Biochemist: The target is an ABC transporter domain-containing protein from Spiralia, possibly just one domain: MHRAHGKMMRKLIDENELSTLNLQWWRSQIGFVSQEPILFDATIKENIAYGDTSREVPFDEIQEAAKNANIHDFIISLPQQYETNVGSKGTQLSGGQKQRIAIARALIRNPKVLLLDEATSALDTENERIVQEALDQISKGRTTIVIAHRLSTIQNSDRICVLRRGHIVESGKHDELLTLKGYYYRLAQANK

The starting design is an 84-residue minibinder: QEFELSEEMEKTLRKLAAEFYKRAGGNEEKAKQYFVVFYVVWILAQKYGLSEEEFKDDAKQLMDIFEKNPGTPEFPPSLIIIIE

In silico complex, binder last:
Amino acid sequence: MHRAHGKMMRKLIDENELSTLNLQWWRSQIGFVSQEPILFDATIKENIAYGDTSREVPFDEIQEAAKNANIHDFIISLPQQYETNVGSKGTQLSGGQKQRIAIARALIRNPKVLLLDEATSALDTENERIVQEALDQISKGRTTIVIAHRLSTIQNSDRICVLRRGHIVESGKHDELLTLKGYYYRLAQANK
Amino acid sequence: QEFELSEEMEKTLRKLAAEFYKRAGGNEEKAKQYFVVFYVVWILAQKYGLSEEEFKDDAKQLMDIFEKNPGTPEFPPSLIIIIE
Repeated sequence: MHRAHGKMMRKLIDENELSTLNLQWWRSQIGFVSQEPILFDATIKENIAYGDTSREVPFDEIQEAAKNANIHDFIISLPQQYETNVGSKGTQLSGGQKQRIAIARALIRNPKVLLLDEATSALDTENERIVQEALDQISKGRTTIVIAHRLSTIQNSDRICVLRRGHIVESGKHDELLTLKGYYYRLAQANK
Repeated sequence: QEFELSEEMEKTLRKLAAEFYKRAGGNEEKAKQYFVVFYVVWILAQKYGLSEEEFKDDAKQLMDIFEKNPGTPEFPPSLIIIIE
């Protein structure tokens, strides 16, 4: 038996497994946080556990996700705590509270990639700061991809891309883009 | 939800999977980075109604950025996309 024949068969199997595995794996490795998260008419516990429907999520993992999203202390201050009903028919939450519950939901699968789509853009300044602190903390040890309109959240990324009308017109690090005095520079000046 | 692929998105990704693998030179981990690029550009396409040409151009630019700025062996570098 030739090793070259075995390697060729393994490559063919890996290509097929890559296609199938990447879709299943990809779904499991990306945590997504949108601009306006939807909370279901269900308990806070159930809303957080929804992040992983493949299993019954242990309560200690739900609590840990809530702690990492900086929402646990708020939850336990409620009369019904994690059993509090939320959503359109439940207890009214601030935008920042809803967002941090959505962040906890995104963490349940322990994703390697966080995709943050305008995660703070709909919030007032105080809630934006609180949510941004939570996002900064959970981004440690993960690849984070942020889609944003504001520069106040952009400090220590590896790269910045400026999109204008759907096109990438500039890319680079913060200081490089400031030196160019182009679109990024103008956005940075306008945010003052 | 949104990290759960829609049927249309999944179908498109399956069609592109072989192309991503070929561009990656058979490197599985680099091919995974291109799936992340696809997801990012898909979100941008929904927000801006990108044409097919704009979608492909943005995807190509992001893939080039990831190739020039490798993150971990398994994942792309952290990236911020500012929408003007």

How does it sit?

Structural biologist: Binder residues 78 to 83 form a strand between the target strands around Val146 and Cys161. The binder's second helix covers target Trp26, Ile30 and Ile145, flanked by its first and third. Structures and binding effects alike are calculated estimates that experiments would have to confirm.

Biochemist: The first trial makes Gln1Met, Lys32Leu and Asp57Arg. Gln1 touches target Phe40 and Tyr50, Lys32 meets target Trp25, and Asp57 has no steady partner. Is predicted binding up, down or flat?

Structural biologist: Up, in the prediction, so this becomes the incumbent. Met1 touches target Ile38, Leu32 nestles among target Trp26, Ile30 and Val113, and Arg57 hydrogen-bonds to target His167. Leucine plausibly suits that greasy patch better than lysine, though no edit is isolated.

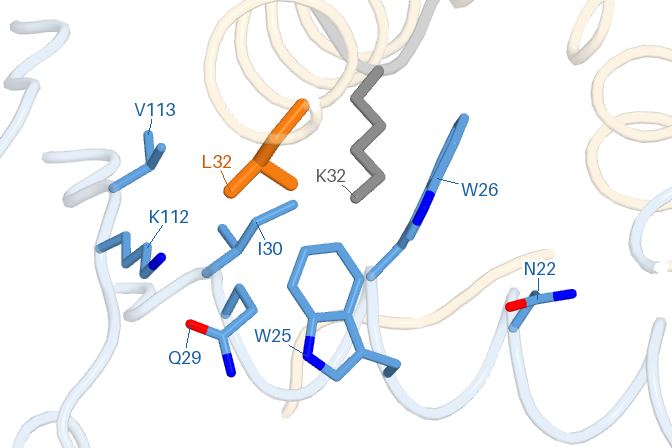
Lys32Leu near target Trp26, Ile30 and Val113, with the old side chain gray, the new orange and the target blue. Dashes in these pictures mark polar contacts in a single prediction; the text counts only contacts that most of the models share.

Biochemist: Next come Val40Ala, Ile80Leu and Ile83Val. Val40 touches target Leu115, Ile80 target Val146 and Ile154, and Ile83 target Ile147 and His149. With only these differences, would predicted binding stay the same?

Structural biologist: No, it is predicted to increase, and these edits carry forward too. Leu80 meets target Val146, Gln155 and Ile160, Val83 keeps His149, and Ala40 only grazes the target. Smaller side chains may let helix and strand settle together.

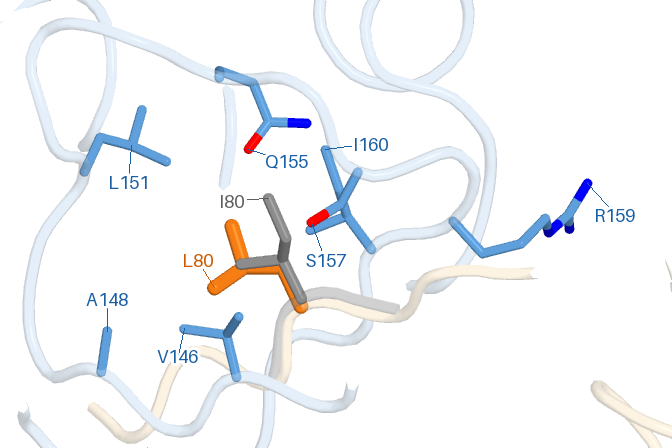
Ile80Leu beside target Val146, Gln155 and Ile160.

Biochemist: Take Lys47Arg, Ser78Pro and Leu79Thr. Lys47 forms salt bridges with target Asp117 and Glu118; Ser78 bonds to target Asp158 and Arg159, and Leu79's backbone to target Thr144 and Val146. The predicted consequence?

Structural biologist: Decline, and a large one as modelled. Arg47 keeps the salt bridges, but Pro78 and Thr79 lose their strand pairing. Proline lacks an amide hydrogen, which could unzip the strand.

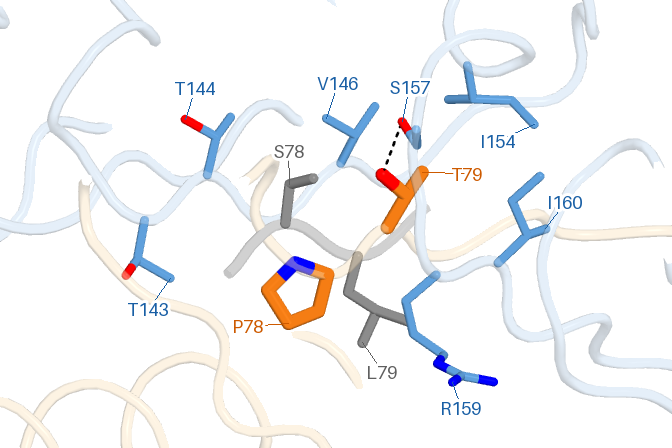
Leu79Thr and Ser78Pro near target Thr144, Val146 and Arg159.

Biochemist: Now Glu28Tyr, Glu54Asn and Asn69Glu. Glu28 rests on target Trp25, Glu54 skims target Arg165, and Asn69 touches target Arg159. Would swapping in this variant improve our predicted hit?

Structural biologist: No, a major predicted setback. Tyr28 meets target Ile13 instead, Asn54 stays peripheral, and Glu69 gains a salt bridge to Arg159. These contacts don't explain the drop.

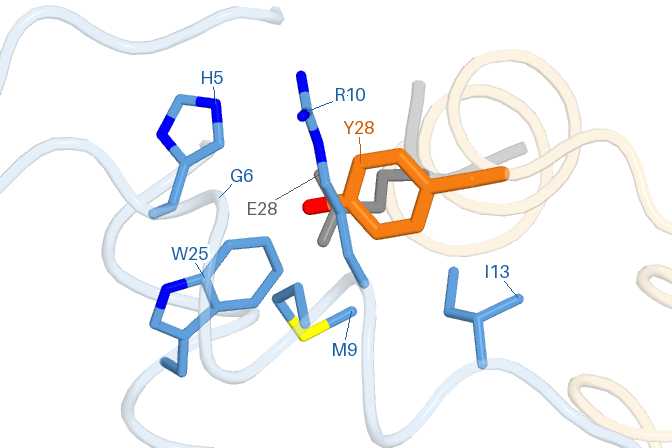
Glu28Tyr near target Ile13 and Trp25.

Biochemist: Gln61Glu, where Gln61 touches target Ile168, joins Ser78Pro and Leu79Thr at the paired strand. Up, down or flat in the model?

Structural biologist: Predicted binding is far down, with no reliable placement of the binder. The repeated strand edits are the likeliest cause.

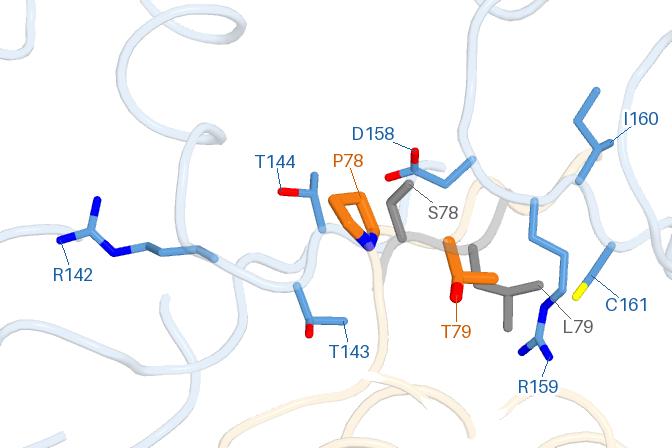
Leu79Thr and Ser78Pro near target Thr144, Asp158 and Arg159.

Biochemist: Consider Asp58Ser, Asn69Phe and Glu84Val. Asp58 brushes target Gly166, Asn69 touches target Arg159, and Glu84 forms a salt bridge with target Arg164. Would computed binding hold steady?

Structural biologist: No, it is expected to decrease. Ser58 bonds to Gly166's backbone, Phe69 lies on Arg159, and Val84 trades the salt bridge for packing on target Val162 and Tyr183. The responsible edit is unclear.

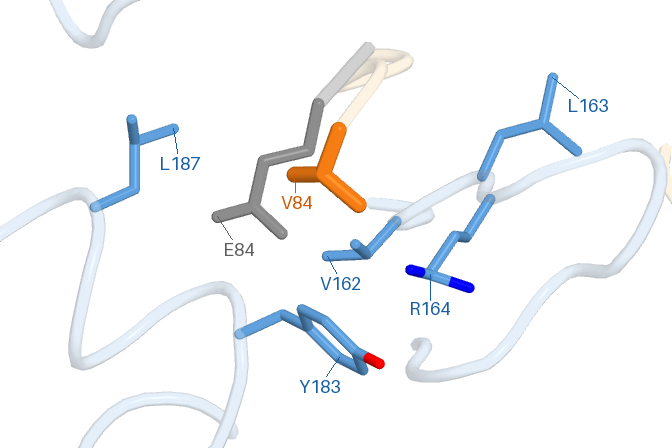
Glu84Val beside target Val162, Arg164 and Tyr183.

Biochemist: Then Phe20Leu, Lys47Glu and Tyr48Gln. Phe20 has no lasting contact, Lys47 pairs with target Asp117 and Glu118, and Tyr48 hydrogen-bonds to target His149. A verdict on the prediction?

Structural biologist: Decline, a steep one, and the model finds no trustworthy pose. Glu47 would face negative charges, so repulsion probably contributes.

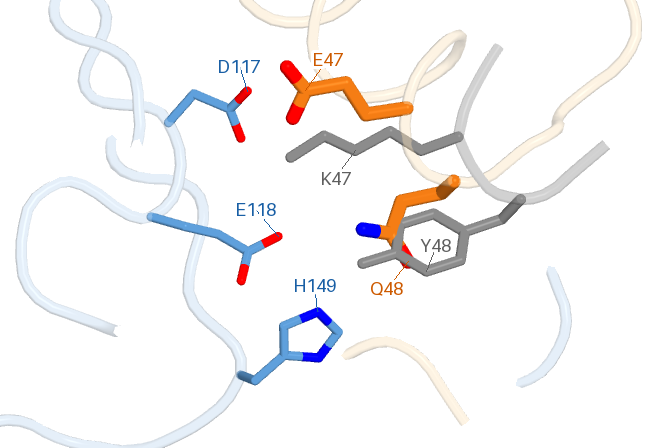
Lys47Glu and Tyr48Gln, laid onto the earlier design's pose, near target Asp117, Glu118 and His149.

Biochemist: What about Val37Ile, Tyr39Leu and Leu79Thr? Val37 touches target Ile145, Tyr39 target Leu115, and Leu79's side chain target Arg159 and Ile160. Would this make a better predicted hit?

Structural biologist: No, a severe predicted setback, without a dependable pose. Thr79 now appears without Pro78, suggesting that a small polar residue replaces leucine poorly, though the helix edits may contribute.

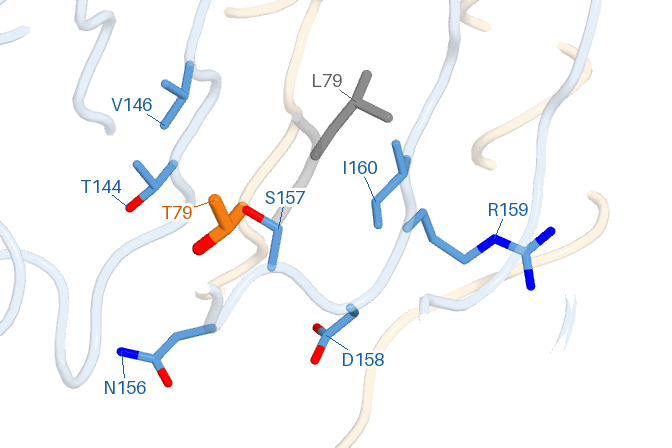
Leu79Thr, laid onto the earlier design's pose, near target Val146, Arg159 and Ile160.

Biochemist: Next are Phe20Leu, Ile43His and Pro77Val. Phe20 lacks a steady partner, Ile43 touches target Phe32, and Pro77 rests on target Thr143 and pairs with Thr144. Which way does predicted binding go?

Structural biologist: Sharply down, in the model. Leu20 stays uninvolved, His43 hydrogen-bonds to target Asp117 instead, and Val77 loses the backbone pairing. Lost hydrophobic packing and a loosened strand entrance could both matter.

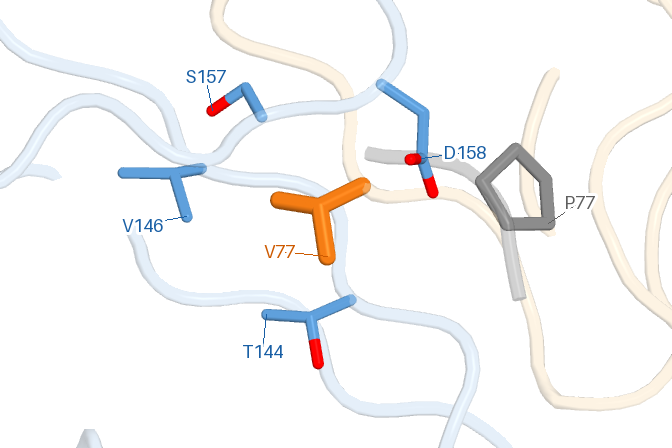
Pro77Val near target Thr144 and Val146, with the old binder laid onto the new pose.

Biochemist: Take Leu80Val, Ile82Leu and Glu84Pro. Leu80 touches target Val146 and Ile160, Ile82 target Leu151 and Tyr184, and Glu84 target Leu163 and Arg164. Would predicted binding remain the same?

Structural biologist: Yes, about the same is predicted, so the incumbent stays. Val80 and Leu82 keep their backbone pairing and similar hydrophobic neighbours. Pro84 meets target Tyr183 and Leu187, so the Arg164 salt bridge seems dispensable here.

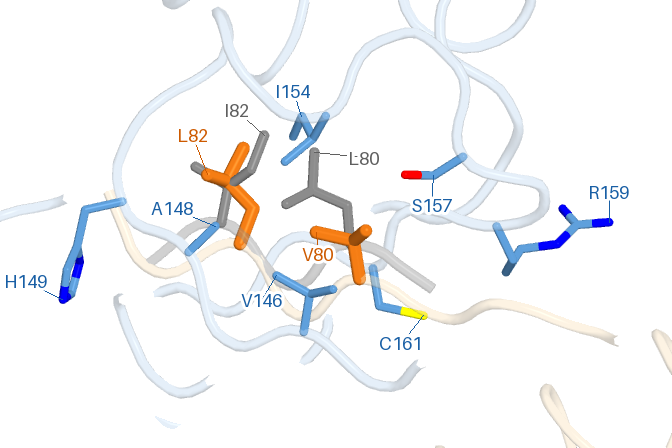
Ile82Leu and Leu80Val near target Val146, His149 and Ile154.

Biochemist: Now Tyr39Arg, Arg57Tyr and Ser78Gly. Tyr39 lies on target Leu115, Arg57 bonds to target Gly166 and His167, and Ser78's hydroxyl to target Asp158. The modelled effect?

Structural biologist: Decline, by the prediction. Arg39 still touches Leu115, but Tyr57 loses its hydrogen bonds and Gly78 keeps only backbone ones. Those missing side-chain bonds may account for it.

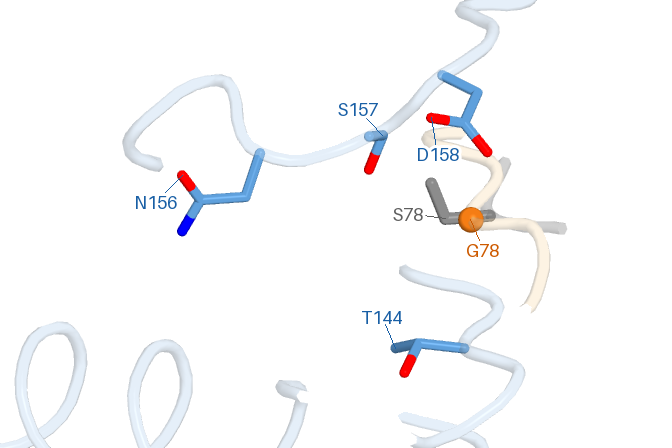
Ser78Gly beside target Ser157 and Asp158.

Biochemist: Then Tyr21Leu, Glu28Lys and Leu50Tyr. Tyr21 touches target Met9 and Ile13, Glu28 target Trp25, and Leu50 just reaches target Gly166. Would this swap improve the predicted hit?

Structural biologist: No, a lateral move in the model, and it isn't kept. The binder's Leu21 meets the target's Leu21, Lys28 stays on Trp25, and binder Tyr50 reaches target Leu163. Comparable packing seems to replace what is lost.

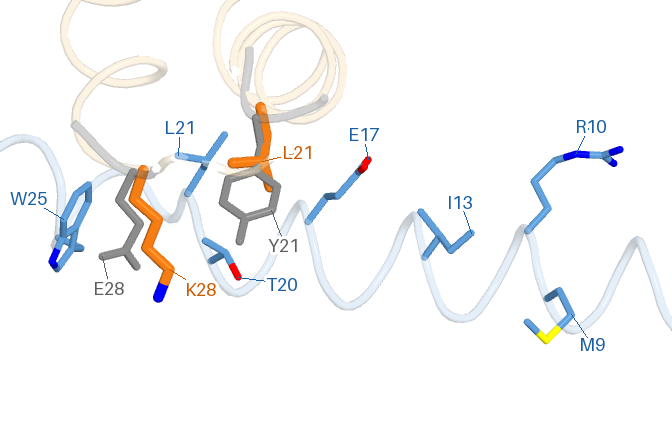
Tyr21Leu and Glu28Lys near target Ile13, Leu21 and Trp25.

Biochemist: Consider Leu13Ser, Ala18Val and Asn69Gln. Binder Leu13 touches target Leu23, Ala18 grazes target Ile13, and Asn69 meets target Arg159. Is computed binding up, down or flat?

Structural biologist: Down, as computed. Val18 reaches target Leu18, Gln69 withdraws from Arg159, and Ser13 still touches Leu23, probably offering it too little hydrophobic surface.

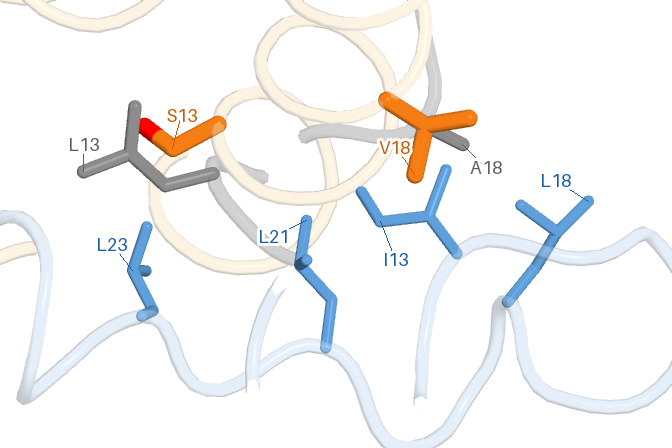
Ala18Val and Leu13Ser near target Ile13, Leu18 and Leu23.

Biochemist: Next, Tyr21Glu, Ala40Met and Asn69Tyr. Tyr21 covers target Met9 and Ile13, Ala40 skims target Leu115, Ile145 and Ile147, and Asn69 touches target Arg159. Would predicted binding be unchanged?

Structural biologist: No, it is predicted to fall steeply. Glu21 swaps hydrophobic packing for a hydrogen bond to target Asn22, Tyr69 stays on Arg159, and Met40 presses on the residues alanine skims. Binder Ile43 leaves target Phe32, so methionine may be crowding the helix.

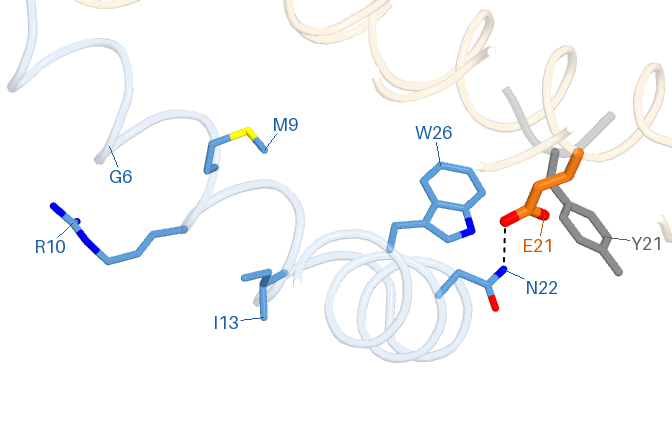
Tyr21Glu near target Met9, Ile13 and Asn22.

Biochemist: Take Tyr21Leu, Glu29Asp and Ser78Pro. Tyr21 touches target Met9 and Ile13, Glu29 forms a salt bridge with target Lys112, and Ser78 bonds to target Asp158 and Arg159. The prediction?

Structural biologist: Decline, a large one, with no credible modelled pose. Leu21 appears tolerated earlier, so suspicion falls on Pro78, here without Thr79, although the shorter Asp29 may contribute.

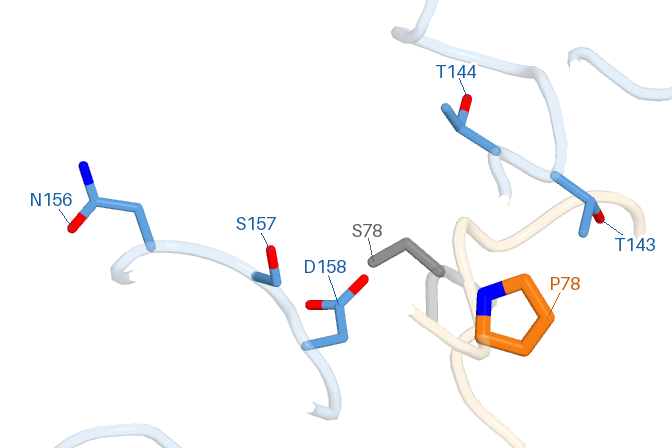
Ser78Pro near target Thr144, Ser157 and Asp158.

Biochemist: Now Glu28Tyr, Gln61His and Pro77Asp. Glu28 touches target Trp25, Gln61 target Ile168, and Pro77 target Thr143 and Thr144. Would this improve our predicted hit?

Structural biologist: No, a heavy predicted setback, and the placement is uncertain. Asp77 might be repelled by target Asp158, but both Tyr28 and the loss of Pro77 accompany earlier large drops.

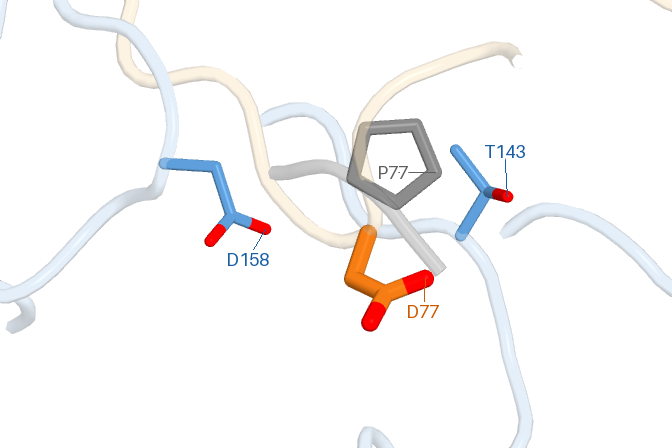
Pro77Asp near target Thr143 and Asp158.

Biochemist: Then Lys47Glu, Leu80Arg and Glu84Asp. Lys47 pairs with target Asp117 and Glu118, Leu80 touches target Val146 and Ile160, and Glu84 pairs with target Arg164. Predicted binding up, down or flat?

Structural biologist: Down, in the prediction. Asp84 keeps its salt bridge and Arg80 gains one with target Asp158, but Glu47 sits close to Asp117 and Ser78 loses some bonding. Repulsion and a charge among hydrophobic residues probably outweigh the gain.

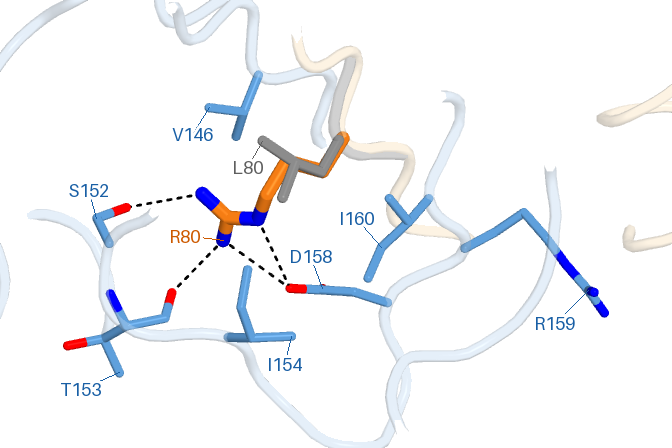
Leu80Arg near target Val146, Ile154 and Asp158.

Biochemist: Which design comes out best?

Structural biologist: The second trial's, carrying Gln1Met, Lys32Leu, Val40Ala, Asp57Arg, Ile80Leu and Ile83Val. It is predicted to bind far better than the start, with a confidently modelled interface: MEFELSEEMEKTLRKLAAEFYKRAGGNEEKALQYFVVFYAVWILAQKYGLSEEEFKRDAKQLMDIFEKNPGTPEFPPSLLIIVE

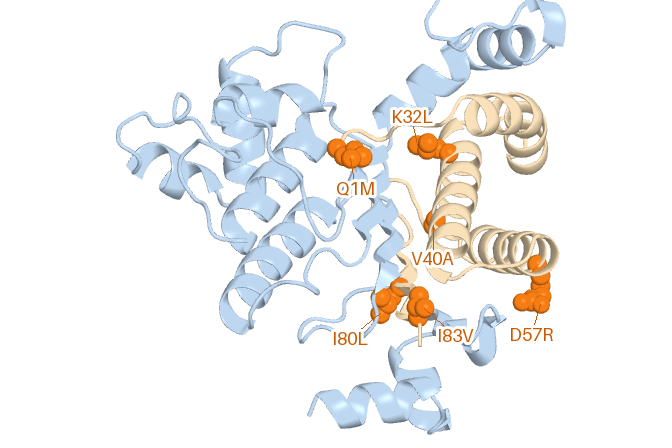
The whole final complex, target pale blue and binder pale orange, with side chains that differ from the start as orange spheres.

Biochemist: So what does this target want?

Structural biologist: Since edits come in groups, each preference is an inference. The predictions favor a binder strand paired on both sides, with Pro77 at its entrance, Ser78 bonding to target Asp158, Leu79, and aliphatic side chains at 80, 82 and 83. On the binder's helices, they favor hydrophobic residues at 13, 21, 32 and 43, a small one at 40, a positive charge at 47 facing target Asp117 and Glu118, and Arg57 reaching target His167.

They disfavor proline at binder position 78, threonine at 79, glutamate at 47 and tyrosine at 28. Every variant replacing Phe20, Gln61, Asn69 or Pro77 also has weaker predicted binding, so those are best left alone, and an added salt bridge is no guarantee of a predicted gain.